Design review of a minibinder against holo-[acyl-carrier-protein] synthase

The target is bacterial holo-[acyl-carrier-protein] synthase.

Target sequence: MIVGTGVDITEVRRLREAIEKWGDGFLKRVFTEDELERSKERGSLYQHLAGRFAAKEAVFKALGDEKLNWKDVQILNDKMGRPCCRILNGRGRGVEVHVSISHVKNYAVANAIITKKSKCP

Starting binder sequence: MSEFDKAAKELLRLMKEGGVDTEKLKKVFKYMKEQGLTQGELMRIFLQFATPEAIEKLTIEDVDEYIKNR

Backbone model:
């Protein structure tokens, strides 16, 4: 059962500007260590970070939980290269989170679909 | 302490360390919380005003415009 959806578009330029102005303090407030390391492994660092930022925001919109920290939502890739989402720190019980990310040169867009785990007796 | 409060405190600390006068921003962030904005929405608005010059010009009217258009 779908219990929430969200979508977000992030400008790569604005993310780059924030990182250049505020440095690692900003990055570490938004992204986990694994997300930062994974993003550096491929070219176009800022495009990948913008995609993850958009995905996190889409998840926030879909869940609506104000206790959820940016780093509680981790966006990485599976072995097939597809984006996947984990809700960390015990905040994701009872739901599954599905994300999709698309990039062009100057924009990233992401959506999130939240499904409730089955409770069939 | 809410996730909004944690995020706001950290952002204010970063901006103060970066030489930004944060007294006006504290009032704007308090207003955001009073309007029910989430931690994610705080970070979204912050990203729109990411330079020191822009963030010092952030106003309650900008927050109201965001709320109207979200």
């Amino acid at each position: 059962m779908i219990v929430g959806t969200g979508v977000d578009i992030t400008e790569v330029r604005r993310l780059r500007e924030a990182i250049e102005k505020w440095g690692d303090g900003f990055l570490k407030r938004v992204f986990t260590e694994d997300e930062l390391e994974r993003s550096k492994e491929r070219g176009s660092l800022y495009q990948h970070l913008a995609g993850r930022f958009a995905a996190k925001e889409a998840v926030f919109k879909a869940l609506g939980d104000e206790k959820l920290n940016w780093k509680d939502v981790q966006i990485l890739n599976d072995k097939m290269g597809r984006p996947c989402c984990r809700i960390l720190n015990g905040r994701g019980r009872g739901v599954e989170v599905h994300v999709s990310i698309s990039h062009v040169k100057n924009y990233a867009v992401a959506n999130a679909i939240i499904t409730k785990k089955s409770k069939c007796p | 302490m809410s996730e909004f409060d944690k995020a706001a405190k950290e952002l204010l600390r970063l901006m103060k360390e970066g030489g930004v006068d944060t007294e006006k921003l504290k009032k704007v962030f308090k207003y955001m919380k009073e309007q029910g904005l989430t931690q994610g929405e705080l970070m979204r608005i912050f990203l729109q005003f990411a330079t020191p010059e822009a963030i010092e010009k952030l106003t309650i009217e900008d927050v109201d415009e965001y709320i109207k258009n979200r």

All structures and binding effects described here are computed predictions rather than measurements.

Trial 1. If F46Y is introduced, the predicted verdict for binding is impairment. In the starting design, F46 on binder helix 3 lies against the target's W22 and F26. The variant has no reliably modelled pose, but a plausible reading is that tyrosine's added hydroxyl fits poorly among these aromatic rings. The starting design remains the running best.

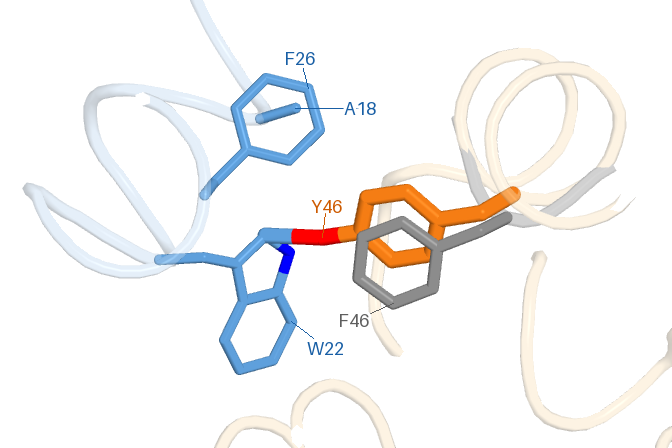
F46Y near target A18, W22 and F26, with the old side chain in gray, the new one in orange and target residues in blue. Throughout, dashed lines are the polar contacts of just the one model drawn; some don't hold up in repeat predictions, and the text doesn't count them.

Trial 2. Once E3D is in the sequence, affinity is expected to be about the same. E3, on binder helix 1, touches N69 in a target loop and hydrogen bonds to it. Aspartate keeps the charge on a shorter side chain, though its placement is too uncertain to say whether the bond survives. The change is not kept.

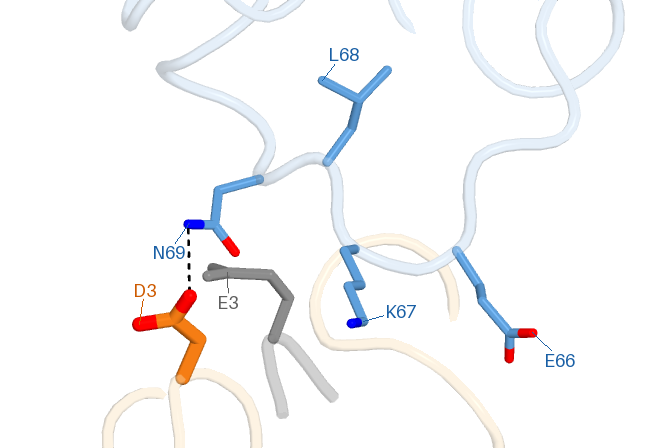
E3D with target E66, K67, L68 and N69.

Trial 3. L14V is predicted to be roughly neutral for binding. L14 on binder helix 1 rests against target G25, where the lack of a side chain lets a neighbor approach the backbone. The smaller valine may cover this spot adequately, but there is no dependable pose to confirm it. The running best keeps leucine.

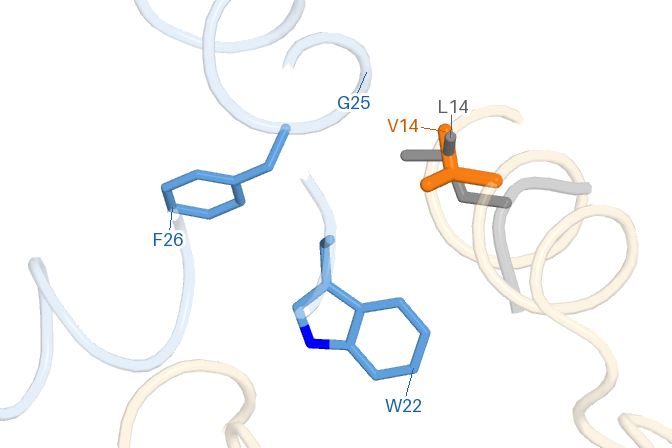
L14V with target W22, G25 and F26.

Trial 4. Binding is evaluated for G18H, which helps greatly in the prediction. Glycine at this helix 1 position makes no lasting target contact, whereas histidine lies against target W22. Binder L14 also reaches W22, and binder E10 gains a salt bridge to target R29. Binder Q39 trades its packing against target W70 for F60, and binder E3 loses its hydrogen bond to target N69. Fuller coverage of the large tryptophan ring is a likely source of the gain. G18H enters the running best.

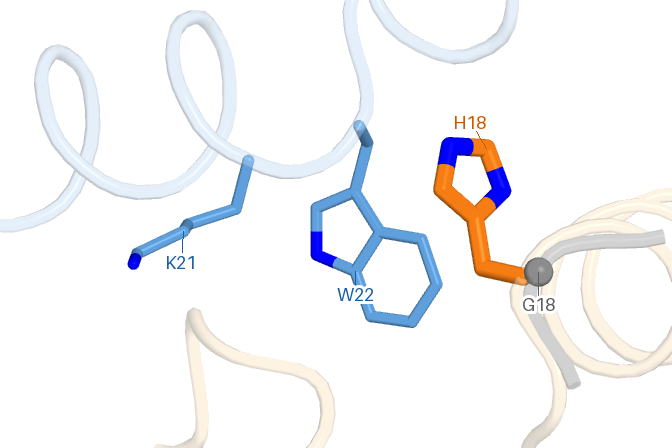
G18H with target K21 and W22.

Trial 5. Consider K6Q, which worsens predicted binding. K6 on binder helix 1 has no steady partner on the target, and glutamine only grazes target R29. Binder E3 regains its hydrogen bond to target N69, and binder H18 forms one to the backbone of target K21. However, E3 loses contact with target K67 and L68, as binder Q39 does with target F60. These mixed shifts offer no clear cause, and the change is dropped.

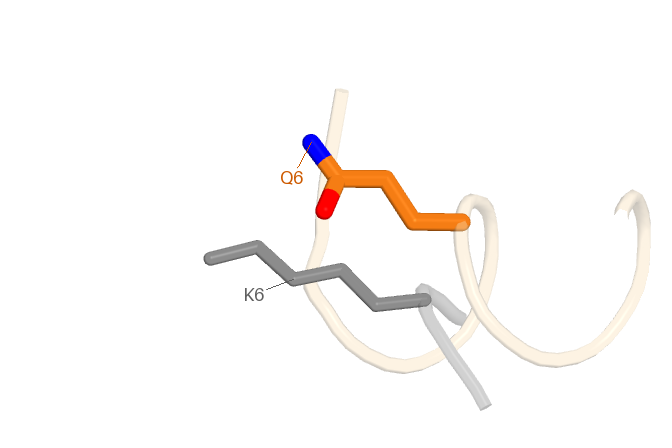
K6Q, with no target residue close enough to be drawn.

Trial 6. If A7E is introduced, the computed verdict is weaker binding. Alanine on binder helix 1 has no consistent target contact, while glutamate forms a salt bridge with target R29, and binder E3 recovers its hydrogen bond to target N69. Meanwhile, binder Q39 loses its contact with target F60 and its hydrogen bond to target W70. The new charge pair seems not to make up for that disturbance, and A7E is set aside.

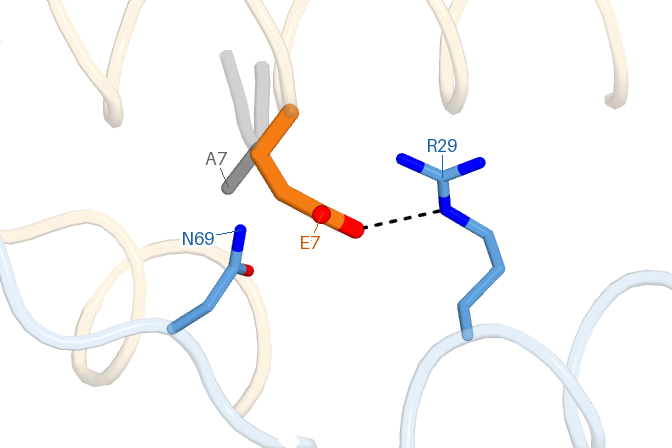
A7E with target R29 and N69.

Trial 7. Once R44K is in the sequence, predicted affinity is much higher. On binder helix 3, arginine forms salt bridges with target D8 and E57, hydrogen bonds to target T10 and the I9 backbone, and touches target F53. Lysine keeps the D8 bridge and the I9 bond but simply rests against E57. Binder Q39 and A50 also lose touch with target F60 and A18, respectively. The contacts alone do not explain the gain, although a slimmer cation may fit this acidic site with less strain. The running best becomes G18H/R44K.

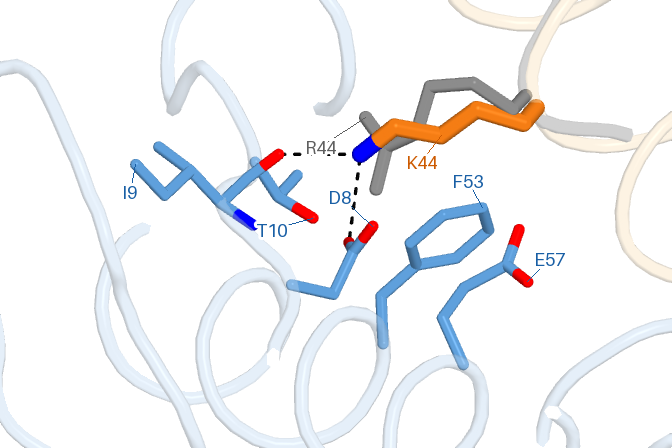
R44K with target D8, I9, T10, F53 and E57.

Trial 8. M15Q is predicted to be strongly unfavorable for binding. Both side chains reach target W22 from binder helix 1, but with glutamine, binder I55 comes away from that ring and binder M43 from target V30 and F53. A polar amide is probably a poor substitute for methionine in this nonpolar cluster, even at a similar length. Methionine stays.

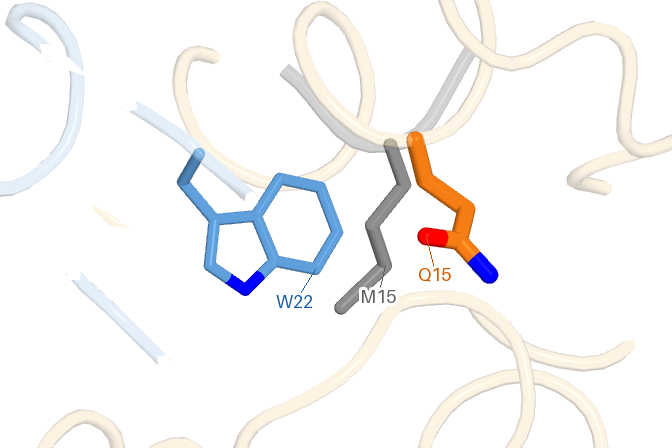
M15Q with target W22.

Trial 9. Binding is evaluated for I55E, which hurts it badly in the prediction. I55 on binder helix 4 sits against target W22, while glutamate finds no stable partner. Binder A50, T51 and P52 lose their contacts with target R14, K21 and W22, respectively, although P52 picks up target E17. The likely problem is that a carboxylate prefers water to the side of a tryptophan, unsettling this edge of the interface. The running best is unchanged.

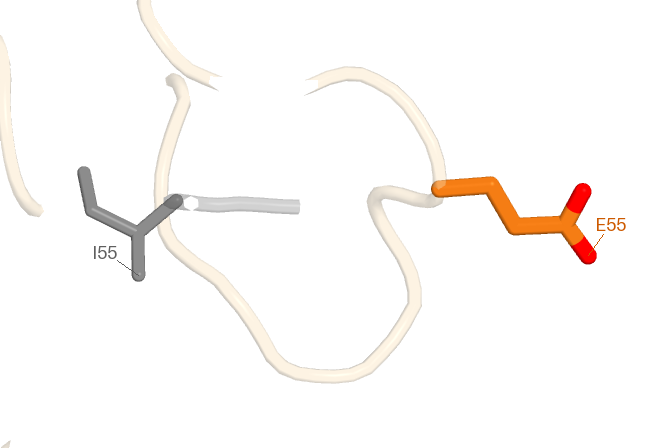
I55E, with the old binder overlaid on the new pose and no target residue near enough to be drawn.

Trial 10. Consider A7L, which improves predicted binding. In the running best, this helix 1 alanine only brushes target R29. Leucine lightly touches both R29 and target W70, and binder Q39 regains its contact with target F60. Compared with A7E, the result suggests that nonpolar bulk here supports the neighboring contacts where a charge disturbs them. The running best becomes A7L/G18H/R44K.

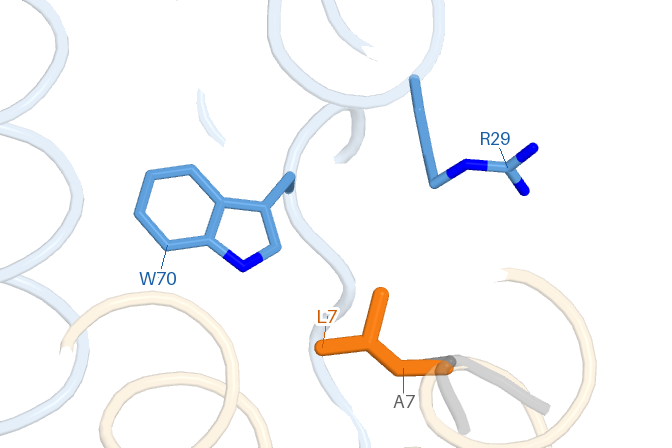
A7L with target R29 and W70.

Trial 11. If E3Q is introduced, binding is expected to suffer. Binder E3 lies along the target loop from E66 to N69, and glutamine keeps those contacts except for K67. Elsewhere, binder A50 gains target A18 and binder M43 loses target V30. Since aspartate is tolerated in the starting design, negative charge near K67 may be what matters, though no salt bridge is modelled. Glutamate is retained.

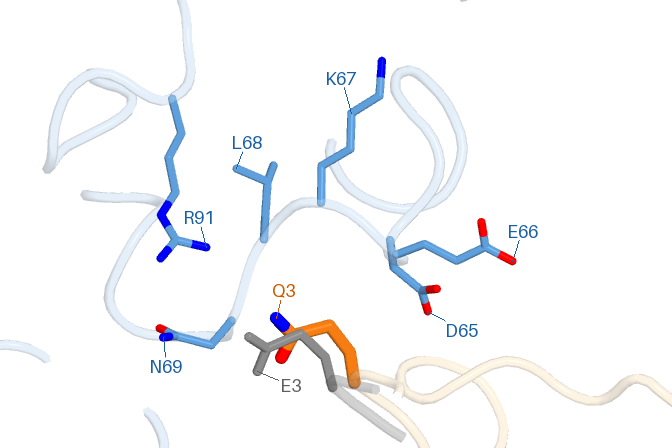
E3Q with target D65, E66, K67, L68, N69 and R91.

Trial 12. Once L47S is in the sequence, computed affinity is far lower. L47 on binder helix 3 fits against target R14, L15 and F53. Serine touches target F26 and F53 but no longer reaches R14 or L15, and binder Q39 loses target F60. A small polar group presumably leaves this largely hydrophobic space underfilled. The change is discarded.

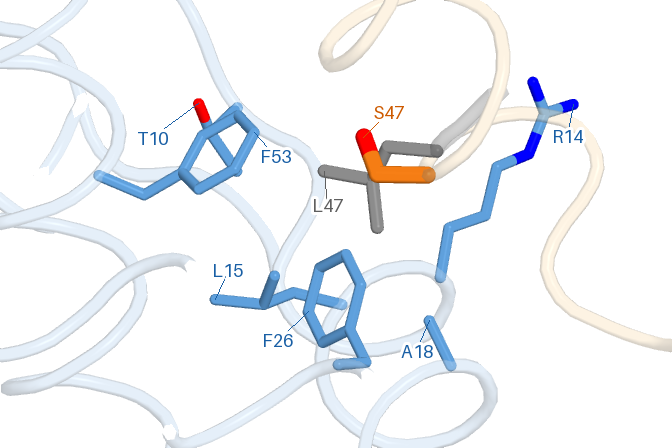
L47S with target T10, R14, L15, A18, F26 and F53.

Trial 13. G40Q is modelled as unfavorable for binding. Glycine on binder helix 3 only skims target E57, F60 and W70. Glutamine presses against target F60 and E66 and hydrogen bonds to the target backbone at D65 and L68. In exchange, binder Q39 loses its F60 contact and W70 hydrogen bond, and binder E3 loses L68. The added side chain appears to displace more useful interactions than it supplies, so glycine stays.

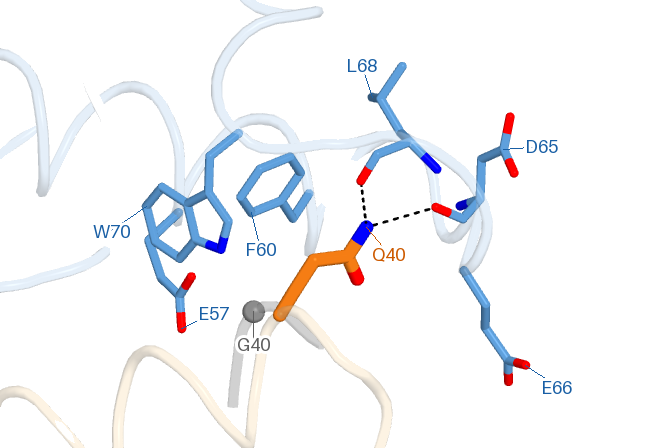
G40Q with target E57, F60, D65, E66, L68 and W70.

Trial 14. Binding is evaluated for H18I, which is predicted to hurt it severely. Isoleucine touches target W22 as histidine does, and binder A50 even gains target E17 and A18, so the contacts do not account for the drop. With histidine ahead of both glycine and isoleucine, its flat, polar ring may suit the tryptophan in a way that branched bulk cannot. The running best keeps H18.

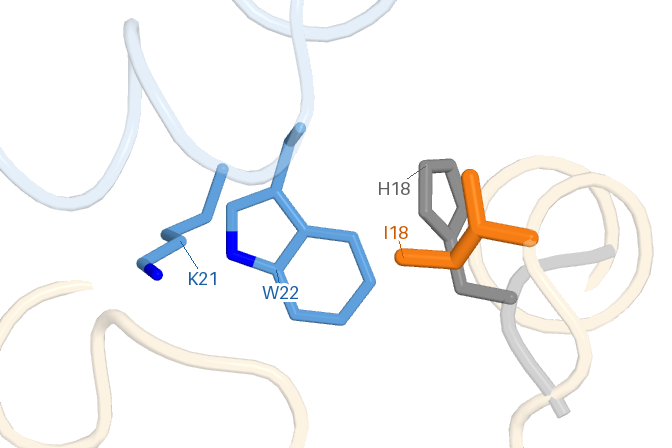
H18I with target K21 and W22.

Trial 15. Consider Q39M, which weakens modelled binding. Q39 on binder helix 3 touches target F60 and hydrogen bonds to target W70 and the L68 backbone. Methionine contacts target F60, N69 and W70 without those bonds, and binder M43 slips off target V30. Nonpolar contact apparently cannot fully replace the amide's directional bonds. The change is not carried forward.

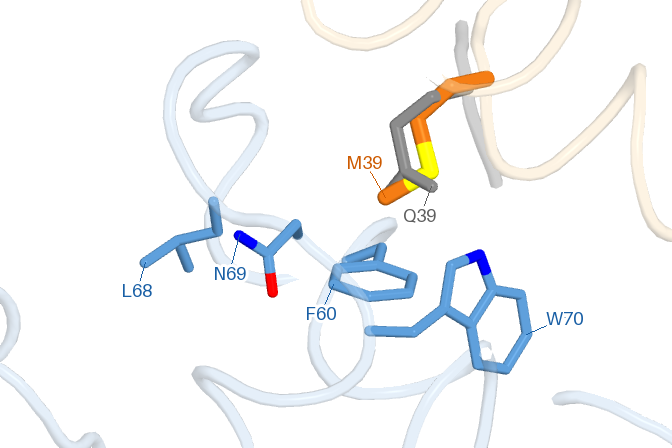
Q39M with target F60, L68, N69 and W70.

Trial 16. If Q39D is introduced, the predicted verdict is a large impairment. The variant cannot be placed with confidence, so its contacts are unknown. Aspartate is shorter than glutamine, is charged and lacks a side-chain hydrogen bond donor, which could all work against it beside target F60, L68 and W70. Glutamine remains.

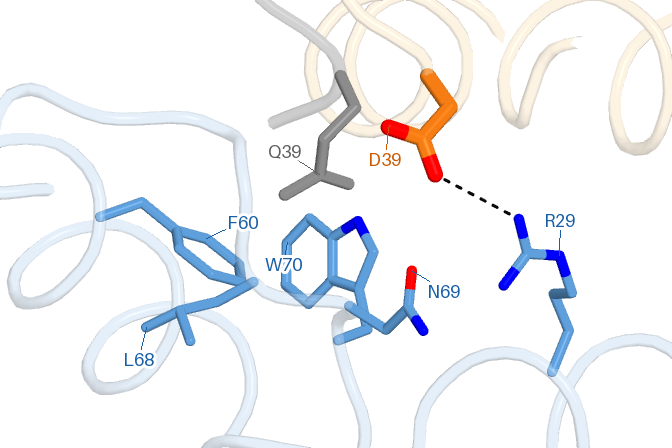
Q39D with target R29, F60, L68, N69 and W70.

Trial 17. Once P52W is in the sequence, affinity is expected to fall sharply. P52 at the start of binder helix 4 nestles against target K21 and W22. No trustworthy pose emerges for tryptophan, which may be too large for the space or may remove useful backbone rigidity. The running best keeps proline.

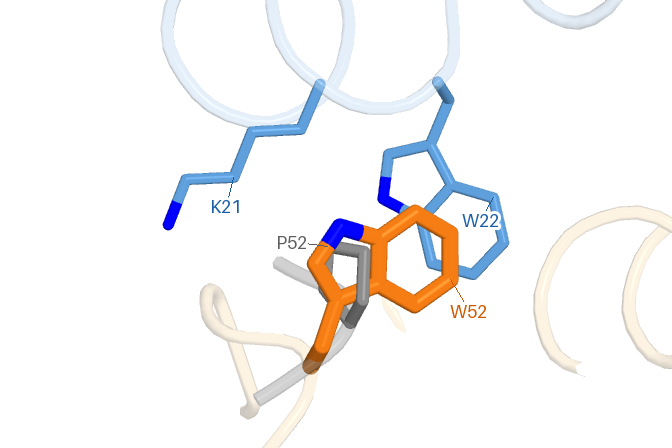
P52W with target K21 and W22.

Trial 18. E10K is computed to be about neutral for binding. E10 on binder helix 1 lies against target R29 and forms a salt bridge with it, and lysine keeps the contact without the bridge. Tolerance of a reversed charge suggests that this pair contributes little, perhaps because water competes for it. The change is not adopted.

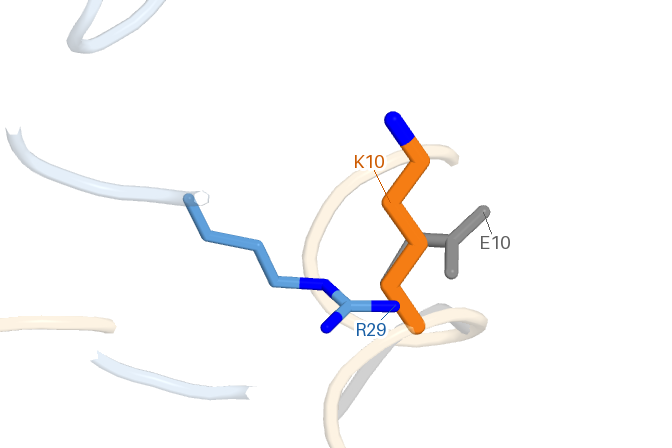
E10K with target R29.

Trial 19. Binding is evaluated for M43F, which hurts it greatly in the prediction. From binder helix 3, both residues contact target F26, V30, F53 and W70. With phenylalanine, binder K44 comes close to the like-charged target K61, binder E10 loses its bridge to target R29, and binder Q39 loses target F60, while binder A50 gains target A18. The rigid ring may shift the binder where flexible methionine adapts to the pocket. Methionine stays.

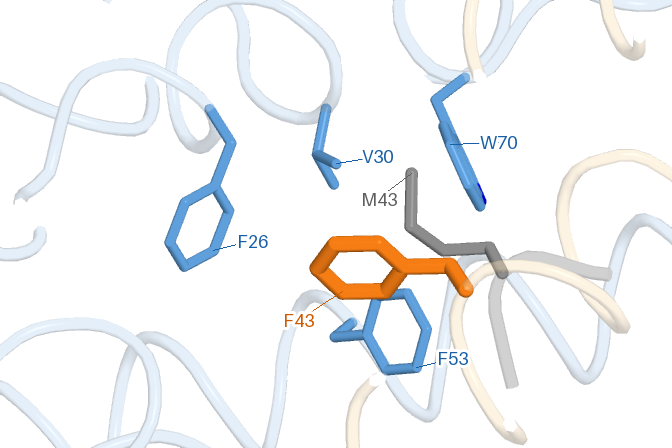
M43F with target F26, V30, F53 and W70.

The best design overall is A7L/G18H/R44K, which has a confidently modelled interface and is predicted to bind far better than the start.

Final binder sequence: MSEFDKLAKELLRLMKEHGVDTEKLKKVFKYMKEQGLTQGELMKIFLQFATPEAIEKLTIEDVDEYIKNR

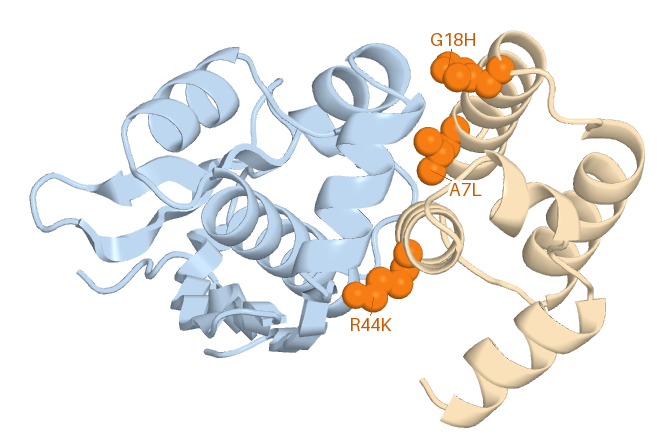
The whole final complex, with the target in pale blue, the binder in pale orange and the side chains that differ from the start as orange spheres.

The predictions favor a binder that surrounds target W22 with a histidine ring at position 18 and nonpolar side chains at M15, F46, P52 and I55. Along binder helix 3, they favor flexible M43 against target F26, V30, F53 and W70, and hydrophobic L47 against target R14, L15 and F53. The preferred polar anchors are lysine at binder position 44, for target D8 and the I9 backbone, and glutamine at 39, for target W70 and the L68 backbone. Leucine at binder position 7 and an acidic residue at 3 appear to support them, while positions 10 and 14 tolerate the changes tried.

On the binder, the predictions argue against added polarity at 15, 46, 47 and 55, extra bulk at 40, 43 and 52, negative charge at 7 and 39, isoleucine at 18 and glutamine at 6. They also disfavor new salt bridges or hydrogen bonds that come at the expense of the bond between binder Q39 and target W70.